Antibody substitutions against a treble clef zinc finger protein

The target is a treble clef zinc finger domain-containing protein from Streptomyces nodosus.

Target sequence, whose residues carry no prefix: MCGRTRSGNSRATPKPGRSLADLFPHVAAIWHPTLNGEVTPADVNPGSNKDRWWLCPRCRRAFLSTPHNRKRAALLCRSCSLS

Starting antibody Fv, with heavy (H:) and light (L:) chains each numbered sequentially: VH: QVQLQQSGPELVRPGASVKISCKASGYTFKYLNMNWVKQRPGQGLEWIGWIYPAIGFTKYNEKFKGKATLTVDKSSSTAFMQLSSLTSEDSAVYFCATLGRPRRHYWGQGTTVTVSS VL: DIVMTQAAFSNPVTLGTSASISCRSSKSVVHSDGQTLLYWYLQRPGQSPQLLIYRASNRYSGVPDRFSGSGSGTDFALRISRVEAEDVGVYYCGQDLDESFTFGTGTKLELK

All structures and outcomes here are computed predictions, and none has been checked by experiment.

1. What does L:D98→T do in CDR-L3 of the starting design? The predicted effect is positive. The aspartate has no stable contact with the target, while threonine brushes T34 and L35. Removing a charge beside this uncharged stretch may be the benefit, although H:R101 loses its hydrogen bond to the G37 backbone and L:H31 leaves W53. This becomes the best design so far.

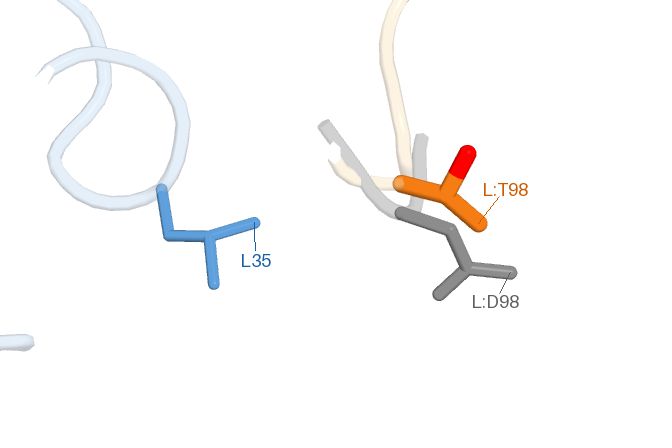
L:D98→T near target L35, with the old side chain gray, the new one orange and the target blue, and the old binder laid onto the new pose. The close-ups each come from a single predicted structure, whose polar contacts are dashed; the text counts only contacts that most of the models share.

2. How does H:Y31→F in CDR-H1 fare? The predicted effect is neutral. Tyrosine rests against A21, A28 and P41, and phenylalanine keeps the alanines while trading P41 for P25 and A29. This nonpolar patch seems to accept the ring with or without its hydroxyl. The substitution is not kept.

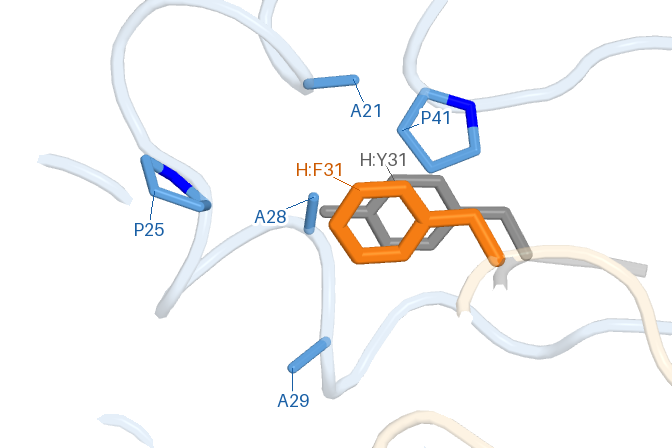
H:Y31→F with target A21, P25, A28, A29 and P41.

3. What happens when H:A54→G, H:I55→L and H:T58→I are combined in CDR-H2? They are expected to hurt badly. In the best design so far, H:A54 and H:I55 cover A29, H:I55 also reaches L55, and H:T58 grazes R60. The variant cannot be placed reliably on the target. A looser fit around A29 is plausible, but no single substitution can be blamed, and all are dropped.

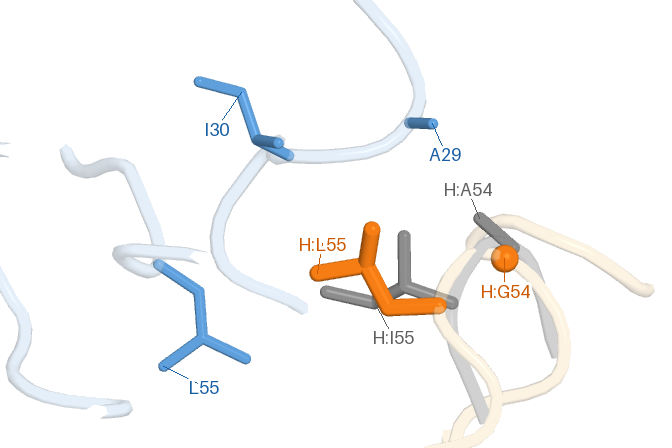
H:I55→L and H:A54→G with target A29, I30 and L55.

4. And H:Y52→S, also in CDR-H2? The predicted effect is strongly negative. Tyrosine lies against W31 and P33 and hydrogen-bonds to the W31 backbone. With serine, no dependable binding pose emerges. Serine has a hydroxyl too, but probably lacks the reach to make that bond and the bulk to cover the proline. Tyrosine stays.

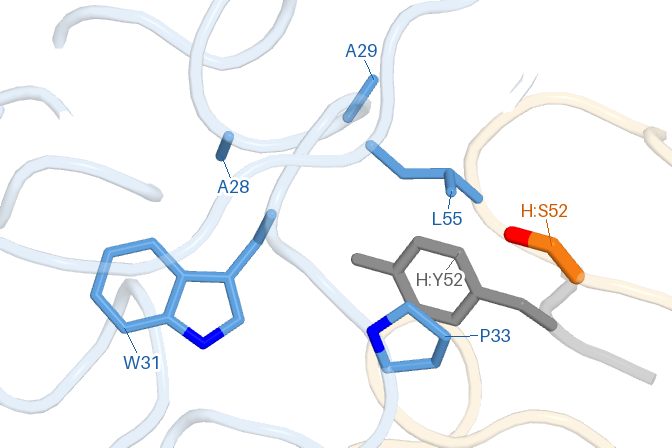
H:Y52→S with target A28, A29, W31, P33 and L55.

5. What comes of H:Y52→R and H:A54→Y together with H:P102→T in CDR-H3? This set is expected to hurt greatly and is discarded. It replaces the tyrosine on W31 and P33, the alanine on A29 and the proline against E38, and leaves the pose uncertain. Burying a charge or crowding A29 could be responsible, but the trial cannot separate the causes.

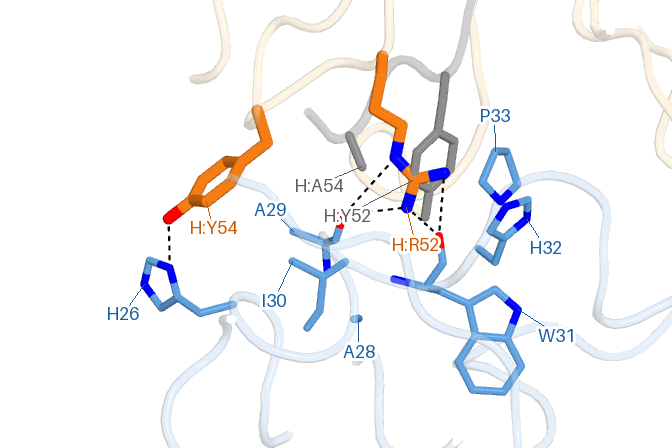
H:Y52→R and H:A54→Y with target H26, A28, A29, I30, W31, H32 and P33.

6. How does H:Y52→L compare with the best design so far? Its predicted effect is negative. Leucine still meets P33 but gives up W31, including the backbone hydrogen bond. Nearby, H:W50 comes away from P33 and T34, and H:I55 from L55, despite new contacts for H:P102 and L:H31. Nonpolar bulk appears to do only part of the tyrosine's job, so leucine is not adopted.

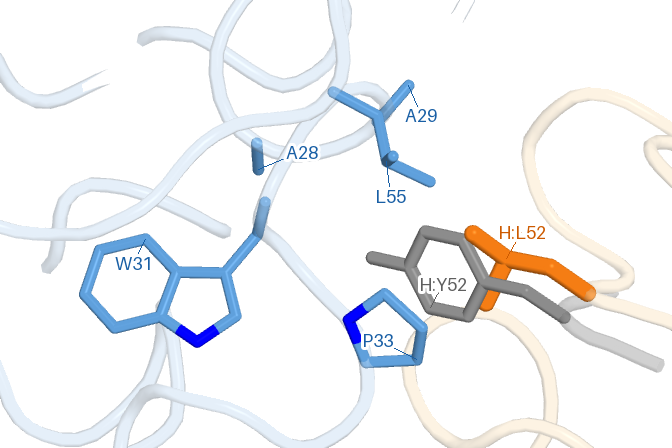
H:Y52→L with target A28, A29, W31, P33 and L55.

7. What does H:L99→Q do at the base of CDR-H3? It is expected to hurt. Leucine makes no lasting target contact, and glutamine only skims T34, while H:R101 loses its hydrogen bond to the P33 backbone. The leucine may support the loop's shape in a way that a polar side chain does not. It is retained.

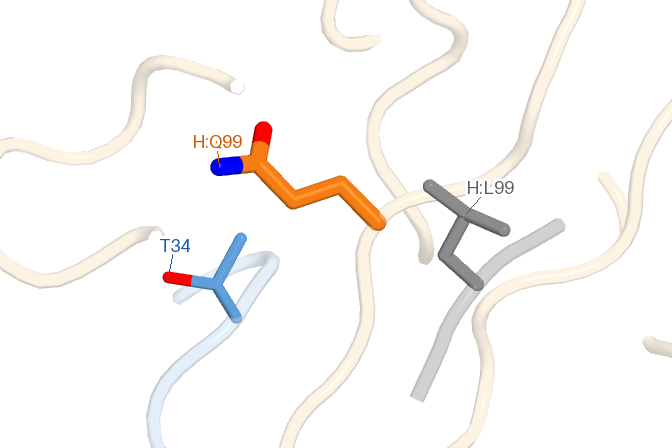
H:L99→Q with target T34.

8. What follows from H:P102→F in the same loop? Here the predicted effect is negative. Proline sits against E38, and phenylalanine reaches both G37 and E38. However, H:W50 loses P33 and T34, and the bond from H:R101 to the P33 backbone breaks. Replacing a rigid proline with a bulky ring probably unsettles these neighbors, and the design keeps its proline.

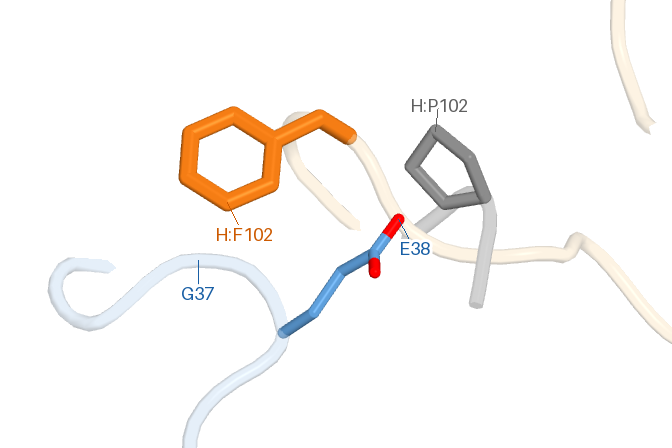
H:P102→F with target G37 and E38, the old binder laid onto the new pose.

9. What is the joint effect of H:K30→A, H:Y31→F and L:T98→G? They are expected to help. H:30, in CDR-H1, has no persistent target contact as either residue. H:F31 covers A21, P25, A28 and A29, and the hydrogen bond from H:Y52 moves from the W31 backbone to that of A28. Where threonine only brushed the target, L:G98 forms a backbone hydrogen bond to T34, perhaps because glycine allows a closer approach.

H:Y31→F was neutral alone, which points to the other substitutions or to the combination without isolating a cause. All three are carried forward in the best design so far.

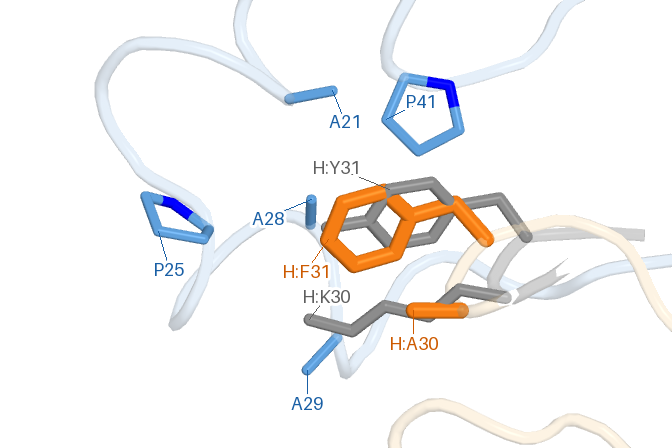
H:Y31→F and H:K30→A with target A21, P25, A28, A29 and P41.

10. How do H:Y52→I, H:R104→T and L:G98→Q fare together? Their predicted effect is sharply negative. Isoleucine keeps P33 but loses the hydrogen bond to A28. In CDR-H3, H:R104 lies against T40 and forms a salt bridge with D43, whereas threonine merely grazes E38. Glutamine loses the bond to T34. The pose shifts, drawing H:F31 off P25 and A29 and H:W50 off P33. Each substitution removes a polar interaction, so any could contribute, and none is kept.

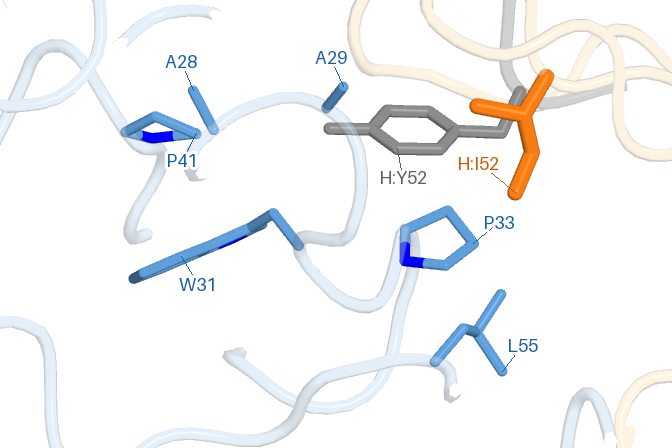
H:Y52→I with target A28, A29, W31, P33, P41 and L55.

11. What about H:Y52→D with H:R101→G and H:R104→N? The combination is expected to hurt severely and is set aside. The original side chains hydrogen-bond to the A28 and P33 backbones and pair with D43, respectively, and the variant has no trustworthy pose. Removing positive charges while adding a negative one probably suits the acidic E38 and D43 region poorly, though losing the tyrosine could be enough.

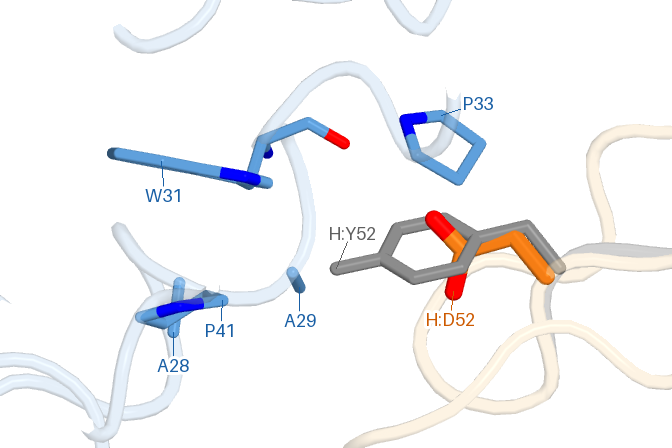
H:Y52→D with target A28, A29, W31, P33 and P41, the variant laid onto the earlier design's pose.

12. What results from H:L32→P in CDR-H1 with H:P102→Y and H:R103→S in CDR-H3? A large negative effect is predicted. H:32 loses its faint contact with T40, and H:Y102 adds G37 to the proline's contact with E38. At H:103, a salt bridge with D43 gives way to a backbone hydrogen bond to E38. Again H:F31 leaves P25 and A29, and H:W50 leaves P33. New hydrogen bonds elsewhere apparently cannot compensate, and the set is dropped.

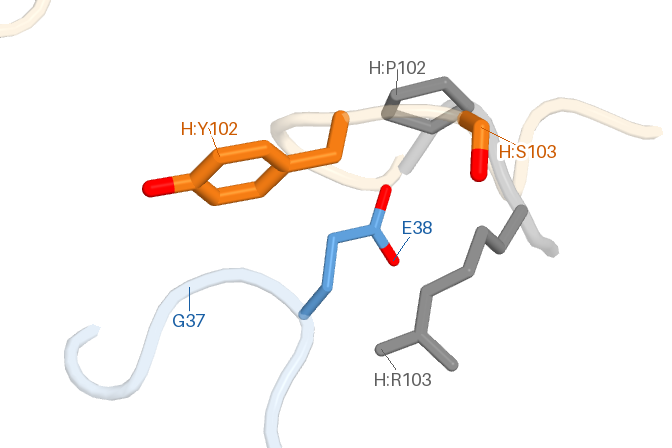
H:P102→Y and H:R103→S with target G37 and E38, the old binder laid onto the new pose.

13. How does H:Y52→S fare in the design from trial 9? It is expected to hurt badly here too. The tyrosine now bonds to the A28 backbone while covering P33, and with serine the pose is again unresolved. Whichever backbone group it reaches, a long aromatic side chain with a polar tip seems necessary, so tyrosine remains.

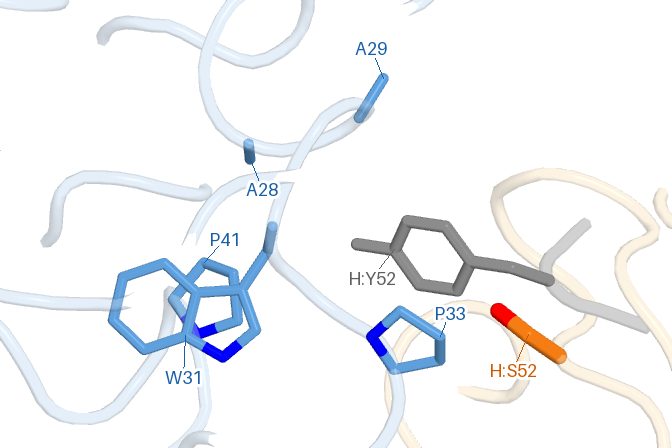
H:Y52→S with target A28, A29, W31, P33 and P41.

14. What does H:P102→Y do alone? The predicted effect is strongly negative. Proline's firm contact with E38 becomes glancing contact with P33, G37 and E38, and H:R101 loses its bond to the P33 backbone, as it did with phenylalanine. This supports a role for proline in shaping the loop, and the substitution could by itself account for trial 12. It is not kept.

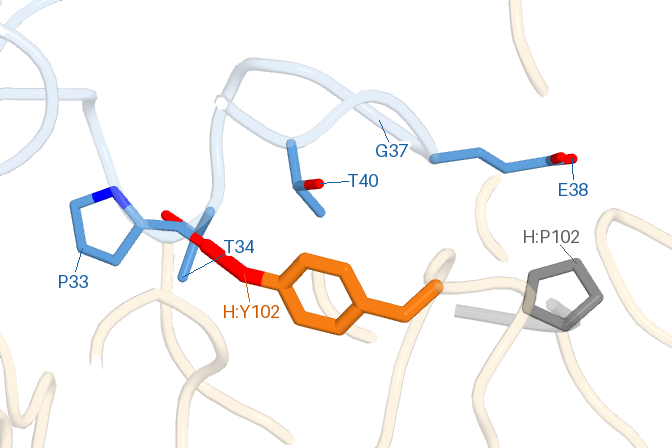
H:P102→Y with target P33, T34, G37, E38 and T40, the old binder laid onto the new pose.

15. And H:N33→F in CDR-H1? It is expected to hurt considerably. Asparagine touches P33, and phenylalanine extends to T34 as well. Yet H:W50 loses P33, H:F31 loses P25 and A29, and H:Y52 returns to bonding with the W31 backbone. The added ring probably crowds a site that other aromatic residues already fill. Asparagine stays.

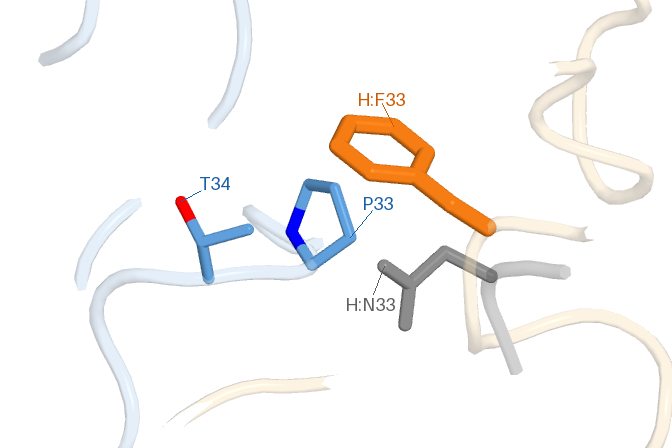
H:N33→F with target P33 and T34.

16. What is the effect of H:G100→N in CDR-H3? The prediction is negative. Glycine only skims E38, whereas asparagine hydrogen-bonds to the P33 backbone. The pose shifts, giving H:R103 a salt bridge with E38 but taking H:F31 off P25 and A29 and H:W50 off P33. Making room for a side chain seems to cost more than the new bonds return, so glycine is retained.

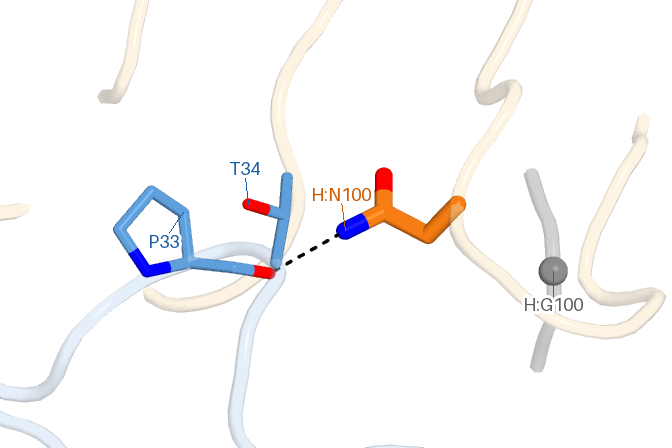
H:G100→N with target P33 and T34.

17. How does H:F57→D in CDR-H2 turn out? This substitution is expected to hurt a great deal. Phenylalanine spreads across L55, P57 and R60. Aspartate keeps L55 and forms a salt bridge with R60 but abandons P57, and L:E99 loses its hydrogen bond and contact with H32. A charge pair, probably exposed to water, appears to be a poor exchange for broad nonpolar coverage. The ring stays.

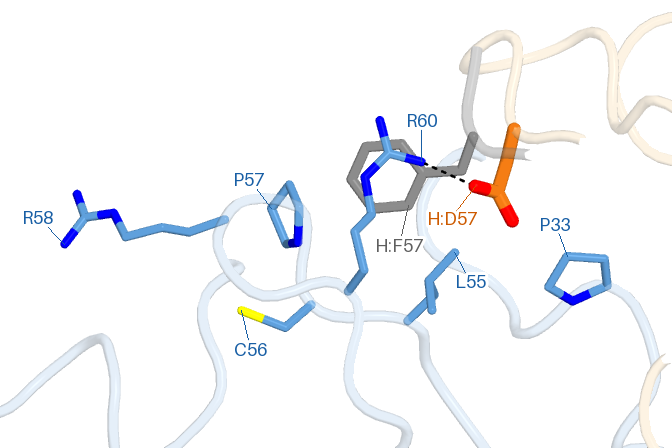
H:F57→D with target P33, L55, C56, P57, R58 and R60.

18. What does H:R101→K do in CDR-H3? The predicted effect is positive. Arginine hydrogen-bonds to the P33 backbone. Lysine keeps that bond, adds one to the G37 backbone and lies along E38 and T40, while H:Y52 gains contact with A29 and W31. Its compact charged tip may fit among the loop's carbonyl oxygens better than arginine's broad, flat one. The substitution is kept.

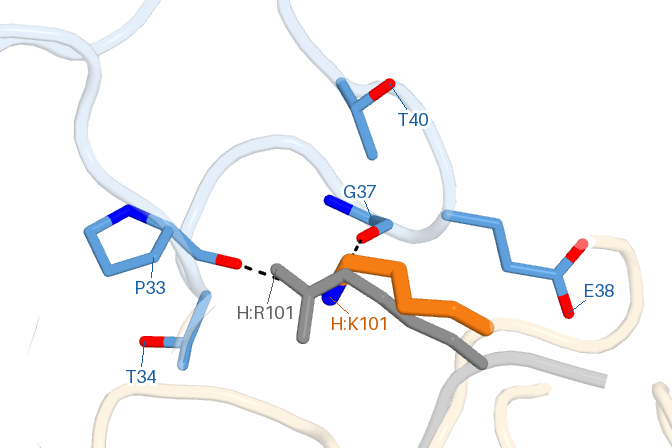
H:R101→K with target P33, T34, G37, E38 and T40.

The best design overall comes from trial 18 and carries H:K30→A, H:Y31→F, H:R101→K and L:D98→G. Its interface is modelled with confidence, and its predicted binding is far better than that of the starting design.

Final sequence: VH: QVQLQQSGPELVRPGASVKISCKASGYTFAFLNMNWVKQRPGQGLEWIGWIYPAIGFTKYNEKFKGKATLTVDKSSSTAFMQLSSLTSEDSAVYFCATLGKPRRHYWGQGTTVTVSS VL: DIVMTQAAFSNPVTLGTSASISCRSSKSVVHSDGQTLLYWYLQRPGQSPQLLIYRASNRYSGVPDRFSGSGSGTDFALRISRVEAEDVGVYYCGQDLGESFTFGTGTKLELK

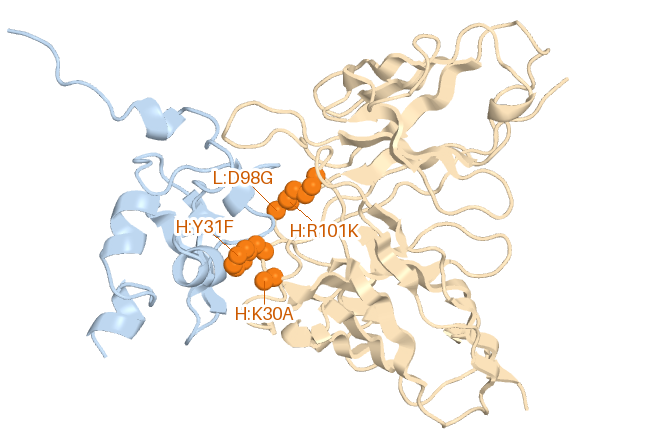
The final complex, with the target pale blue, the binder pale orange and the side chains that differ from the start as orange spheres.

On this target, the predictions favor aromatic coverage of the nonpolar patches. Phenylalanine or tyrosine at H:31 suits the surface around A21, A28 and P41. H:W50 and H:Y52 cover P33, with the tyrosine also bonding to the target backbone, and H:F57 spans L55 to R60. H:A54 and H:I55 sit against A29, though neither is tested alone.

Along the loop from H32 to T40, the predictions favor well-placed hydrogen bonds: lysine at H:101 to the P33 and G37 backbones, L:H31 to the L35 and G37 backbones, and L:E99 to H32. A small, uncharged residue suits L:98 beside T34. The acidic residues are met by positive charges, H:R103 and H:R104 at D43 and L:R55 at E38, although their individual contributions are not isolated.

The predictions argue against replacing H:Y52, putting an acid at H:57, adding a ring at H:33 or H:102, or disturbing H:L99 and H:G100. A new contact tends not to pay when it pulls H:F31 or H:W50 off the target or breaks the bond from H:101 to P33.